# A nanobody against the sheet, loop and helix of ribosome-binding factor A

This site on ribosome-binding factor A, from a bacterium of the Terrabacteria group, posed a problem of mixed chemistry. It combined a largely polar stretch of β-sheet, a loop in which acidic side chains flanked a serine and an isoleucine, and a helix bearing several more isoleucines. A binder had to cover the hydrocarbon while accommodating the polar groups beside it. All structures and effects on binding described here were computed, not measured.

Target sequence: MSIKTERLANLLVKEISSILMTEIKDEDIKFVTITHLDLSSDLSYAKVYCTVLNDENRDKCIHDLNGAKGFIRSELMKRKLEMRKIPELNFVFDESIDYGNKIEKIIKEIHEND

Starting nanobody: EVQLVESGGGLVQPGGSLRLSCVGSGRITSNNSLGWYRQAPGQEPEFLARIYPNGITVYADSVKGRFTISRDLAKSTVYLQMDYLKPEDTAVYYCNAYFRSTSEHAWGQGTQVTVSS

This is the structural model for those sequences.
Amino acid sequence: MSIKTERLANLLVKEISSILMTEIKDEDIKFVTITHLDLSSDLSYAKVYCTVLNDENRDKCIHDLNGAKGFIRSELMKRKLEMRKIPELNFVFDESIDYGNKIEKIIKEIHEND
Amino acid sequence: EVQLVESGGGLVQPGGSLRLSCVGSGRITSNNSLGWYRQAPGQEPEFLARIYPNGITVYADSVKGRFTISRDLAKSTVYLQMDYLKPEDTAVYYCNAYFRSTSEHAWGQGTQVTVSS
């Protein structure tokens, strides 16, 4: 990602986070943190990485976010951002934050190889 | 290959502070997200904090406001500043680097933190 595209991606992270906090009432979505965003160089597409605190509802939360992506994109357009166009959005889980038994297995393997 | 080595653990009184360091050999860059986990005896491992290439940080609720993650990329080092430590913070602490391009994690061997009077 270029420096210009990276700056626009960070702007989108800020603005999407604001929309989730202020315009979305769905309780499944309100615990989501947007961690980063991969923006295509032509600005047509954005992969939006997010976390959830309650791992049991991860898939439902991502599904609900993607069901709301048209509304979120429309709210971005109302903000008149300094971008030549607003990308289509795809919300995905940020796998850099893993929980519970998955991490426990990895830690066991670390110590078994000692 | 990336190897991570934690240090700075030890015994500390409740209310005290510690700063953990994690030094990486090789490929810790501005393109990696870096994190800390811990595991107390008899408990599941717990995510604590992560810092992303763009500077965004995420914290577990159990440590928010008390722990601060930071990095020094020139030294290939990630830090965890731990303030107002409690006995329940007693655990082995592990640092982690995440490589987005391969969806892979690298882990350290852990450093013991004990909070006891």

Residues are numbered sequentially along each chain, not by an antibody scheme. At the start, the nanobody's framework residues Y37, P45, Y94 and W107 lay along the target helix running through I103 and I107, while CDR2 and CDR3 met the target's D94–D98 loop and the strand carrying T35 and H36. Each mutant made one replacement in the nanobody and was compared with the baseline, the best design up to that point.

## CDR2 and CDR3 around the target's S96 loop

R50I, in CDR2, gave a predicted gain in affinity and became the baseline. The arginine had lain against target S96 and hydrogen-bonded to its backbone. Isoleucine gave up that bond but touched both S96 and I97, so a compact, branched side chain probably suited the nonpolar part of the loop. Nearby hydrogen bonds also shifted: nanobody S33 gained one to S96, while Y37 lost its bond to the S96 backbone and Y52 lost those to D94 and S96.

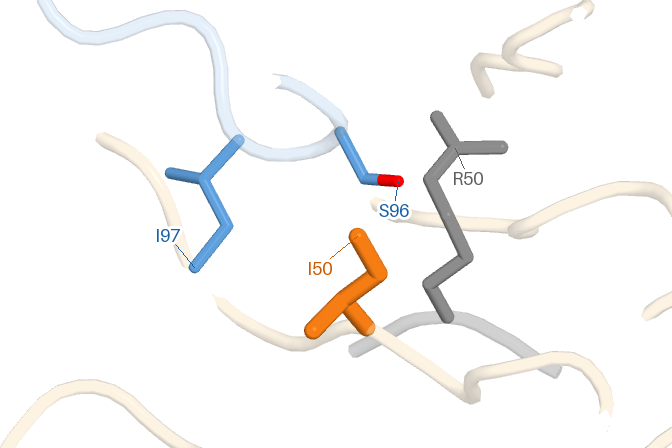
R50I beside target S96 and I97, with the old side chain in gray, the new one in orange and target residues in blue, as in all the close-ups. Only one of the repeated predictions is pictured each time, with dashes for its possible hydrogen bonds; only those that persist from model to model count as bonds in the text.

Y52D, also in CDR2, brought a large predicted loss, and the mutant could not be placed on the target with confidence. The tyrosine had spanned target T35, T51, D94 and S96, linking sheet and loop. Aspartate probably covered too little of that surface, and it may also have been repelled by D94.

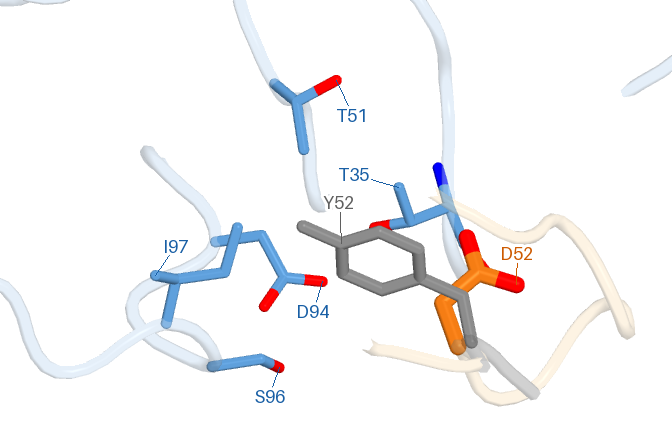
Y52D laid onto the earlier design's pose, with target T35, T51, D94, S96 and I97.

The I50K mutant was expected to be a much weaker binder and had no reliable bound structure. Lysine removed the branched hydrocarbon that had rested on target S96 and I97. Positive charge alone was not a sufficient explanation, since the starting arginine had supported a bound pose; lysine may have offered neither isoleucine's fit nor arginine's hydrogen-bonding geometry.

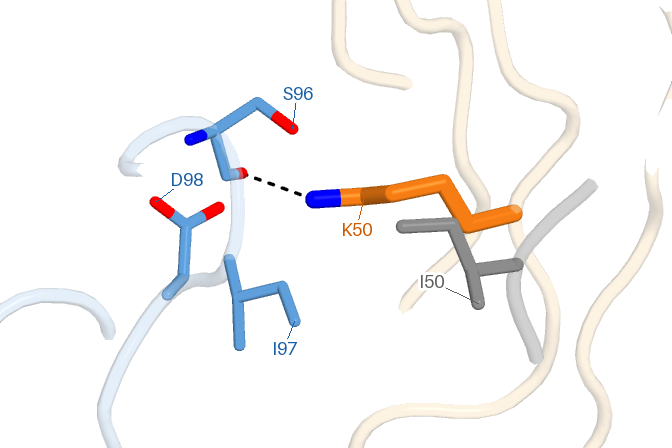
I50K with target S96, I97 and D98.

In CDR3, Y98W was expected to reduce affinity. Tryptophan kept the tyrosine's contacts with target E95 and S96 and also reached Y49. However, nanobody R100 traded its salt bridge with D94 and hydrogen bond to S96 for a salt bridge with D38 and a hydrogen bond to H36. The bigger ring may have cost more by displacing this neighbor than it earned in added surface.

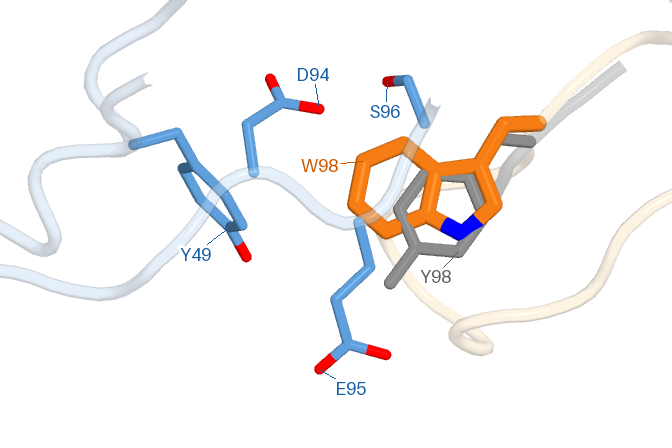
Y98W with target Y49, D94, E95 and S96.

A large predicted loss followed Y52N, whose position on the target was left uncertain. Asparagine is about the size of aspartate but neutral, so repulsion could not account for both results. The likelier common cause was removal of the ring that had stretched from target T35 and T51 to D94 and S96.

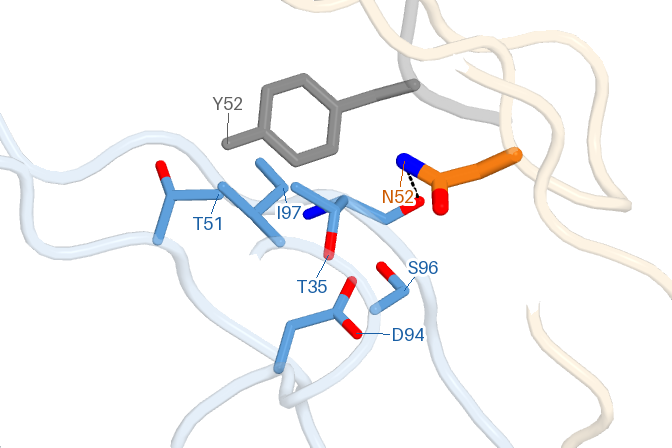
Y52N with target T35, T51, D94, S96 and I97.

R100D, in CDR3, was expected to reduce affinity sharply and yielded no trustworthy complex. Arginine had lain against target H36 and Y49, formed a salt bridge with D94 and hydrogen-bonded to S96. Aspartate was probably too short to preserve those contacts, and it introduced a negative charge where the target already had one.

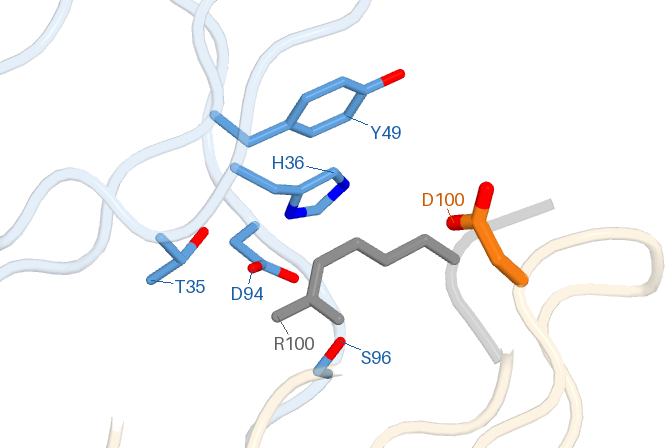
R100D with target T35, H36, Y49, D94 and S96.

## CDR1 at the rim, near target E6 and H36

Predicted affinity was essentially unchanged by S30T, and the baseline stayed as it was. The serine had no consistent contact with the target, and threonine only grazed E6. An extra methyl group at this edge apparently had little to pack against.

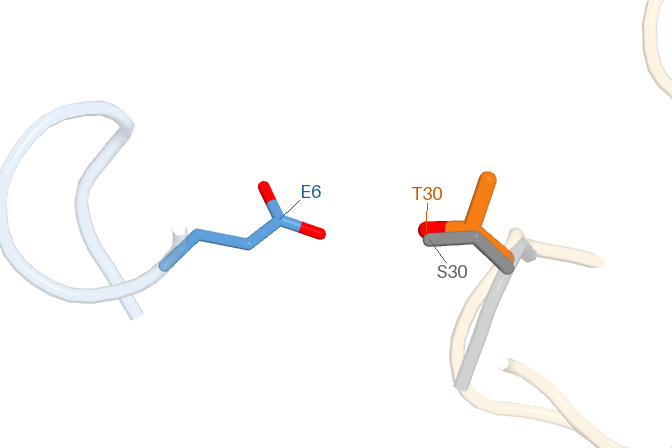
S30T with target E6.

N31D likewise made no appreciable difference to predicted binding. Both asparagine and aspartate merely brushed target H36. The new charge was probably tolerated because it could remain exposed to water.

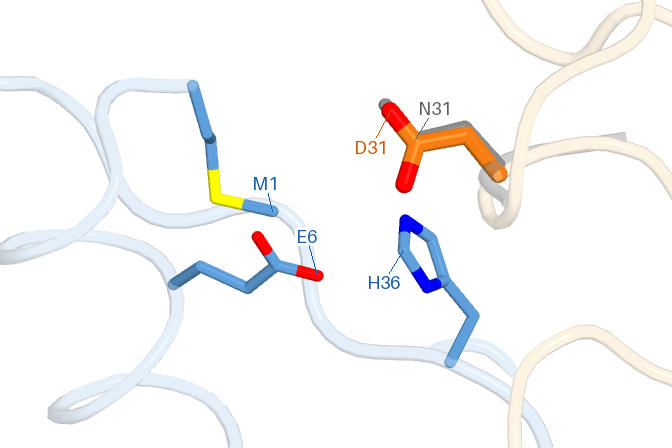
N31D with target M1, E6 and H36.

## Where the target's loop meets its sheet

With Y52F, the nanobody was expected to be a weaker binder. Phenylalanine stayed on target T35, D94 and S96 but exchanged T51 for I97, and nanobody F47 picked up target L53. Meanwhile, nanobody N54 lost its hold on I34 and T35, and R100 lost its hydrogen bond to S96. The ring seemed to do much of the work at this position. The tyrosine hydroxyl had no evident hydrogen bond to the target in the baseline, so its contribution may have been to position the ring and its neighbors.

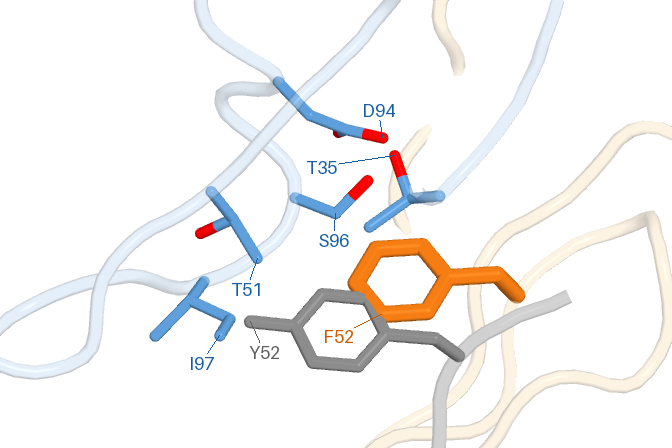
Y52F with target T35, T51, D94, S96 and I97.

S33L, in CDR1, produced a large predicted loss, with no dependable binding arrangement. The serine had hydrogen-bonded to target S96. Leucine's side chain could not make that bond and probably crowded a space suited to a small polar group.

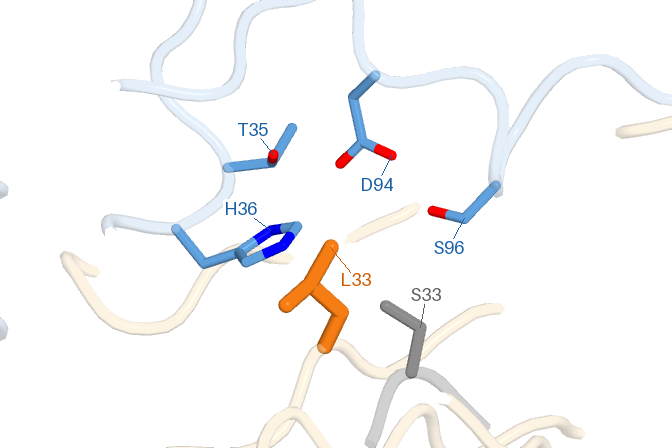
S33L with target T35, H36, D94 and S96.

The CDR2 replacement N54D was expected to reduce affinity greatly, and its bound pose was in doubt. Asparagine had hydrogen-bonded to the backbone of target I34 and rested against T35. Aspartate has nearly the same shape, which suggested that the trouble lay in pressing a charge against the strand, where it would have to shed water.

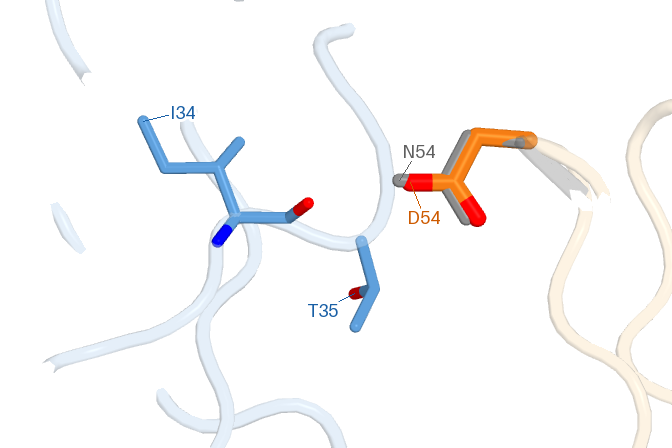
N54D laid onto the earlier design's pose, with target I34 and T35.

I50T left predicted affinity about level, so isoleucine was retained. Threonine kept the contact with target I97 but lost that with S96, and nanobody V58 also came against I97. Both isoleucine and threonine branch at the β-carbon, suggesting that a compact shape beside I97 mattered more than a wholly nonpolar side chain.

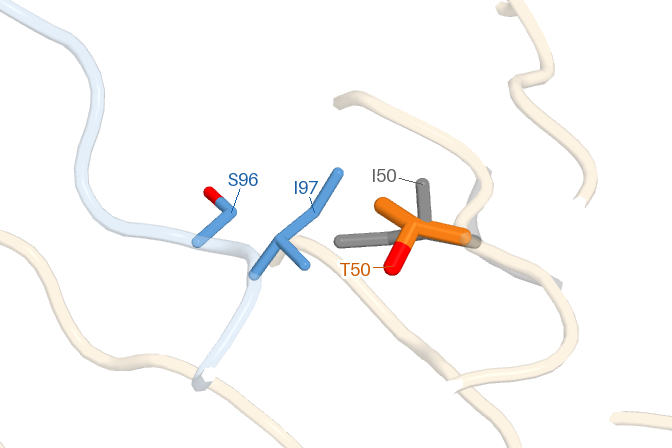
I50T with target S96 and I97.

R100Y was expected to enhance affinity, and it joined R50I in the baseline. Tyrosine preserved the arginine's packing against target H36 and Y49 and its hydrogen bond to S96. In place of the salt bridge, it both lay against D94 and hydrogen-bonded to it. Nanobody N54 also gained a backbone-to-backbone hydrogen bond with T35. Positive charge was therefore dispensable in the model, and a rigid ring with a polar tip seemed to serve both the aromatic and the polar neighbors.

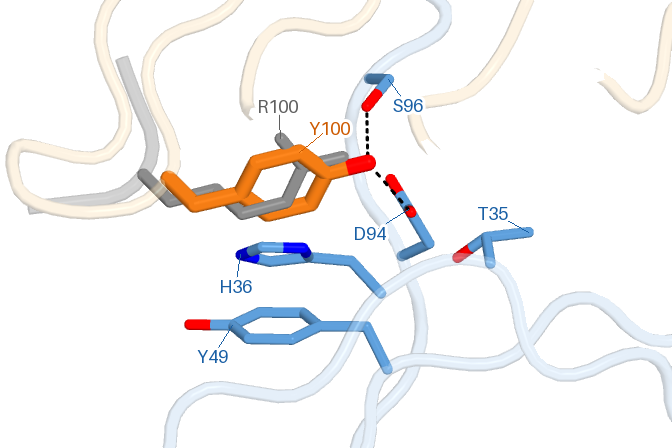
R100Y with target T35, H36, Y49, D94 and S96.

The S33D mutant was expected to be a far weaker binder, and no convincing pose emerged. It removed the hydroxyl that had bonded to target S96 and put a carboxylate near the acidic loop. Together with S33L, this suggested that the position needed a side chain that was small and neutral as well as polar.

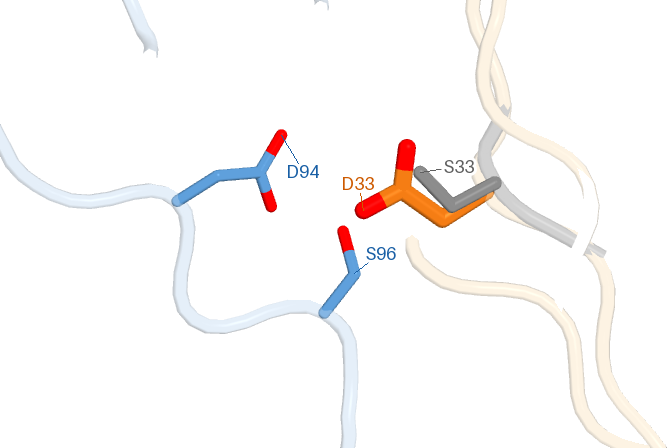
S33D laid onto the earlier design's pose, with target D94 and S96.

## The target's N-terminal helix and the strand around T35

N31Y had no clear effect on predicted affinity and was not adopted. In this baseline, the asparagine hydrogen-bonded to target E6 and touched H36. Tyrosine also bonded to E6 but packed against M1 and E6 instead of H36. Swapping one peripheral contact for another appeared to be an even trade.

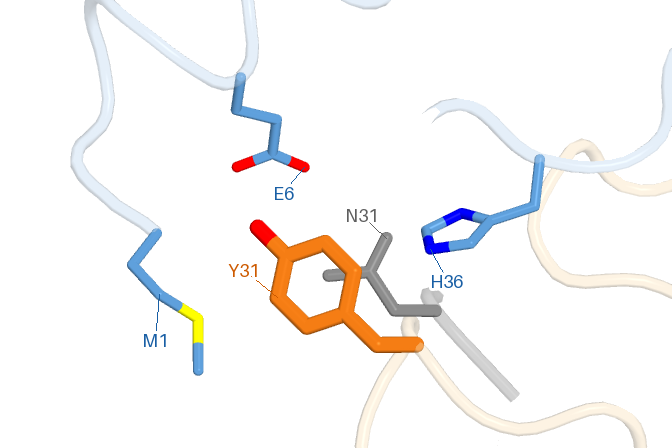
N31Y with target M1, E6 and H36.

N54V delivered a large predicted gain and was carried forward with R50I and R100Y. Valine gave up the asparagine's hydrogen bond to the backbone of target I34, but kept both the packing and the backbone-to-backbone bond with T35, and it reached V13 on the helix. Elsewhere, nanobody Q109 met target I110, and Y52 lost touch with T51. A small hydrophobic group beside V13 was probably worth more than the side-chain hydrogen bond, a reading consistent with the poor result for aspartate.

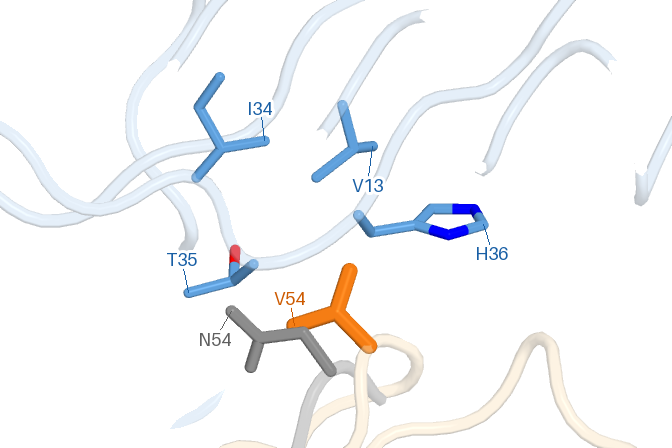
N54V with target V13, I34, T35 and H36.

For Y52T, the outcome was a large predicted loss. Threonine stayed against target T35 and added a hydrogen bond to its backbone, but no longer reached D94 or S96. Nanobody S30, N31 and S33 also lost their respective contacts with E6, H36 and S96. New contacts from nanobody Y37 to the S96 backbone, V54 to N10 and W107 to I110 did not compensate. As with the other short side chains at position 52, the missing bridge from sheet to loop was the likely cause.

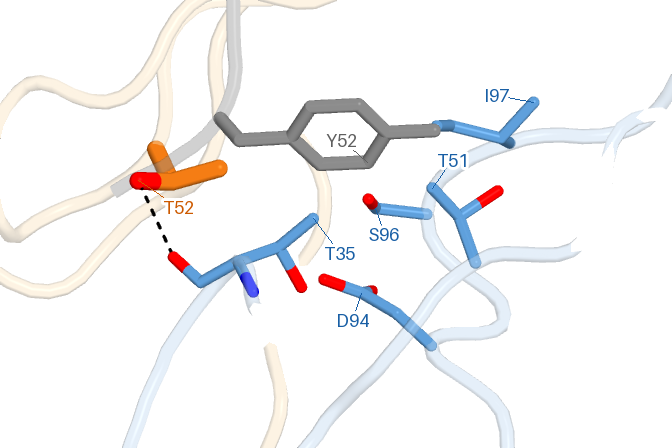
Y52T with target T35, T51, D94, S96 and I97.

N31G was expected to bind about as well as the baseline, which was kept. Asparagine had packed against target H36, whereas glycine made only glancing contact. Since aspartate, tyrosine and glycine all fared alike, this side chain seemed to contribute little.

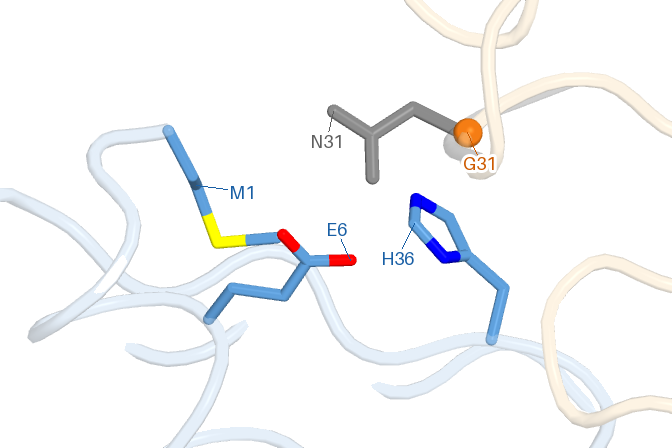
N31G with target M1, E6 and H36.

## What the target wanted from a binder

The best design overall combined R50I, R100Y and N54V. It had a confidently modelled interface and was expected to be a much stronger binder than the starting nanobody.

Final nanobody: EVQLVESGGGLVQPGGSLRLSCVGSGRITSNNSLGWYRQAPGQEPEFLAIIYPVGITVYADSVKGRFTISRDLAKSTVYLQMDYLKPEDTAVYYCNAYFYSTSEHAWGQGTQVTVSS

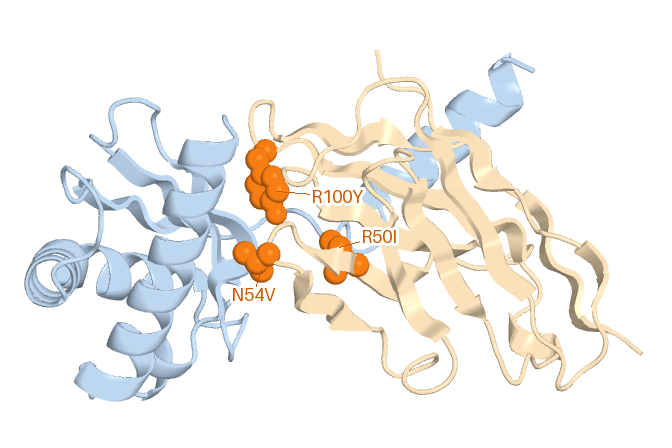
The final complex, with the target in pale blue, the nanobody in pale orange and the side chains that differ from the start as orange spheres.

The predictions favored a binder that gathered around target S96 and tied its loop to the sheet. Tyrosine was preferred at nanobody position 52, spanning T35, D94 and S96, and at position 100, lying on H36 and Y49 while hydrogen-bonding to D94 and S96. Nanobody S33 supplied a small, neutral partner for S96, and Y98 suited E95 and S96 better than the bulkier tryptophan did.

On either side, the predictions favored compact β-branched residues: isoleucine or threonine at nanobody position 50 against target I97, and valine at position 54 against V13 and T35. Framework residues Y37, Q39, P45, Y94, W107 and Q109 covered the target helix from I103 to H111, although their importance was not tested. Nanobody positions 30 and 31 tolerated the replacements tried without benefiting from them.

The changes to avoid, according to the predictions, were aspartate at nanobody positions 33, 52, 54 or 100, lysine at 50, leucine at 33, and any short side chain in place of the ring at 52. Despite its acidic loop, the site was best served by uncharged side chains that fitted closely and placed hydroxyl groups beside D94 and S96.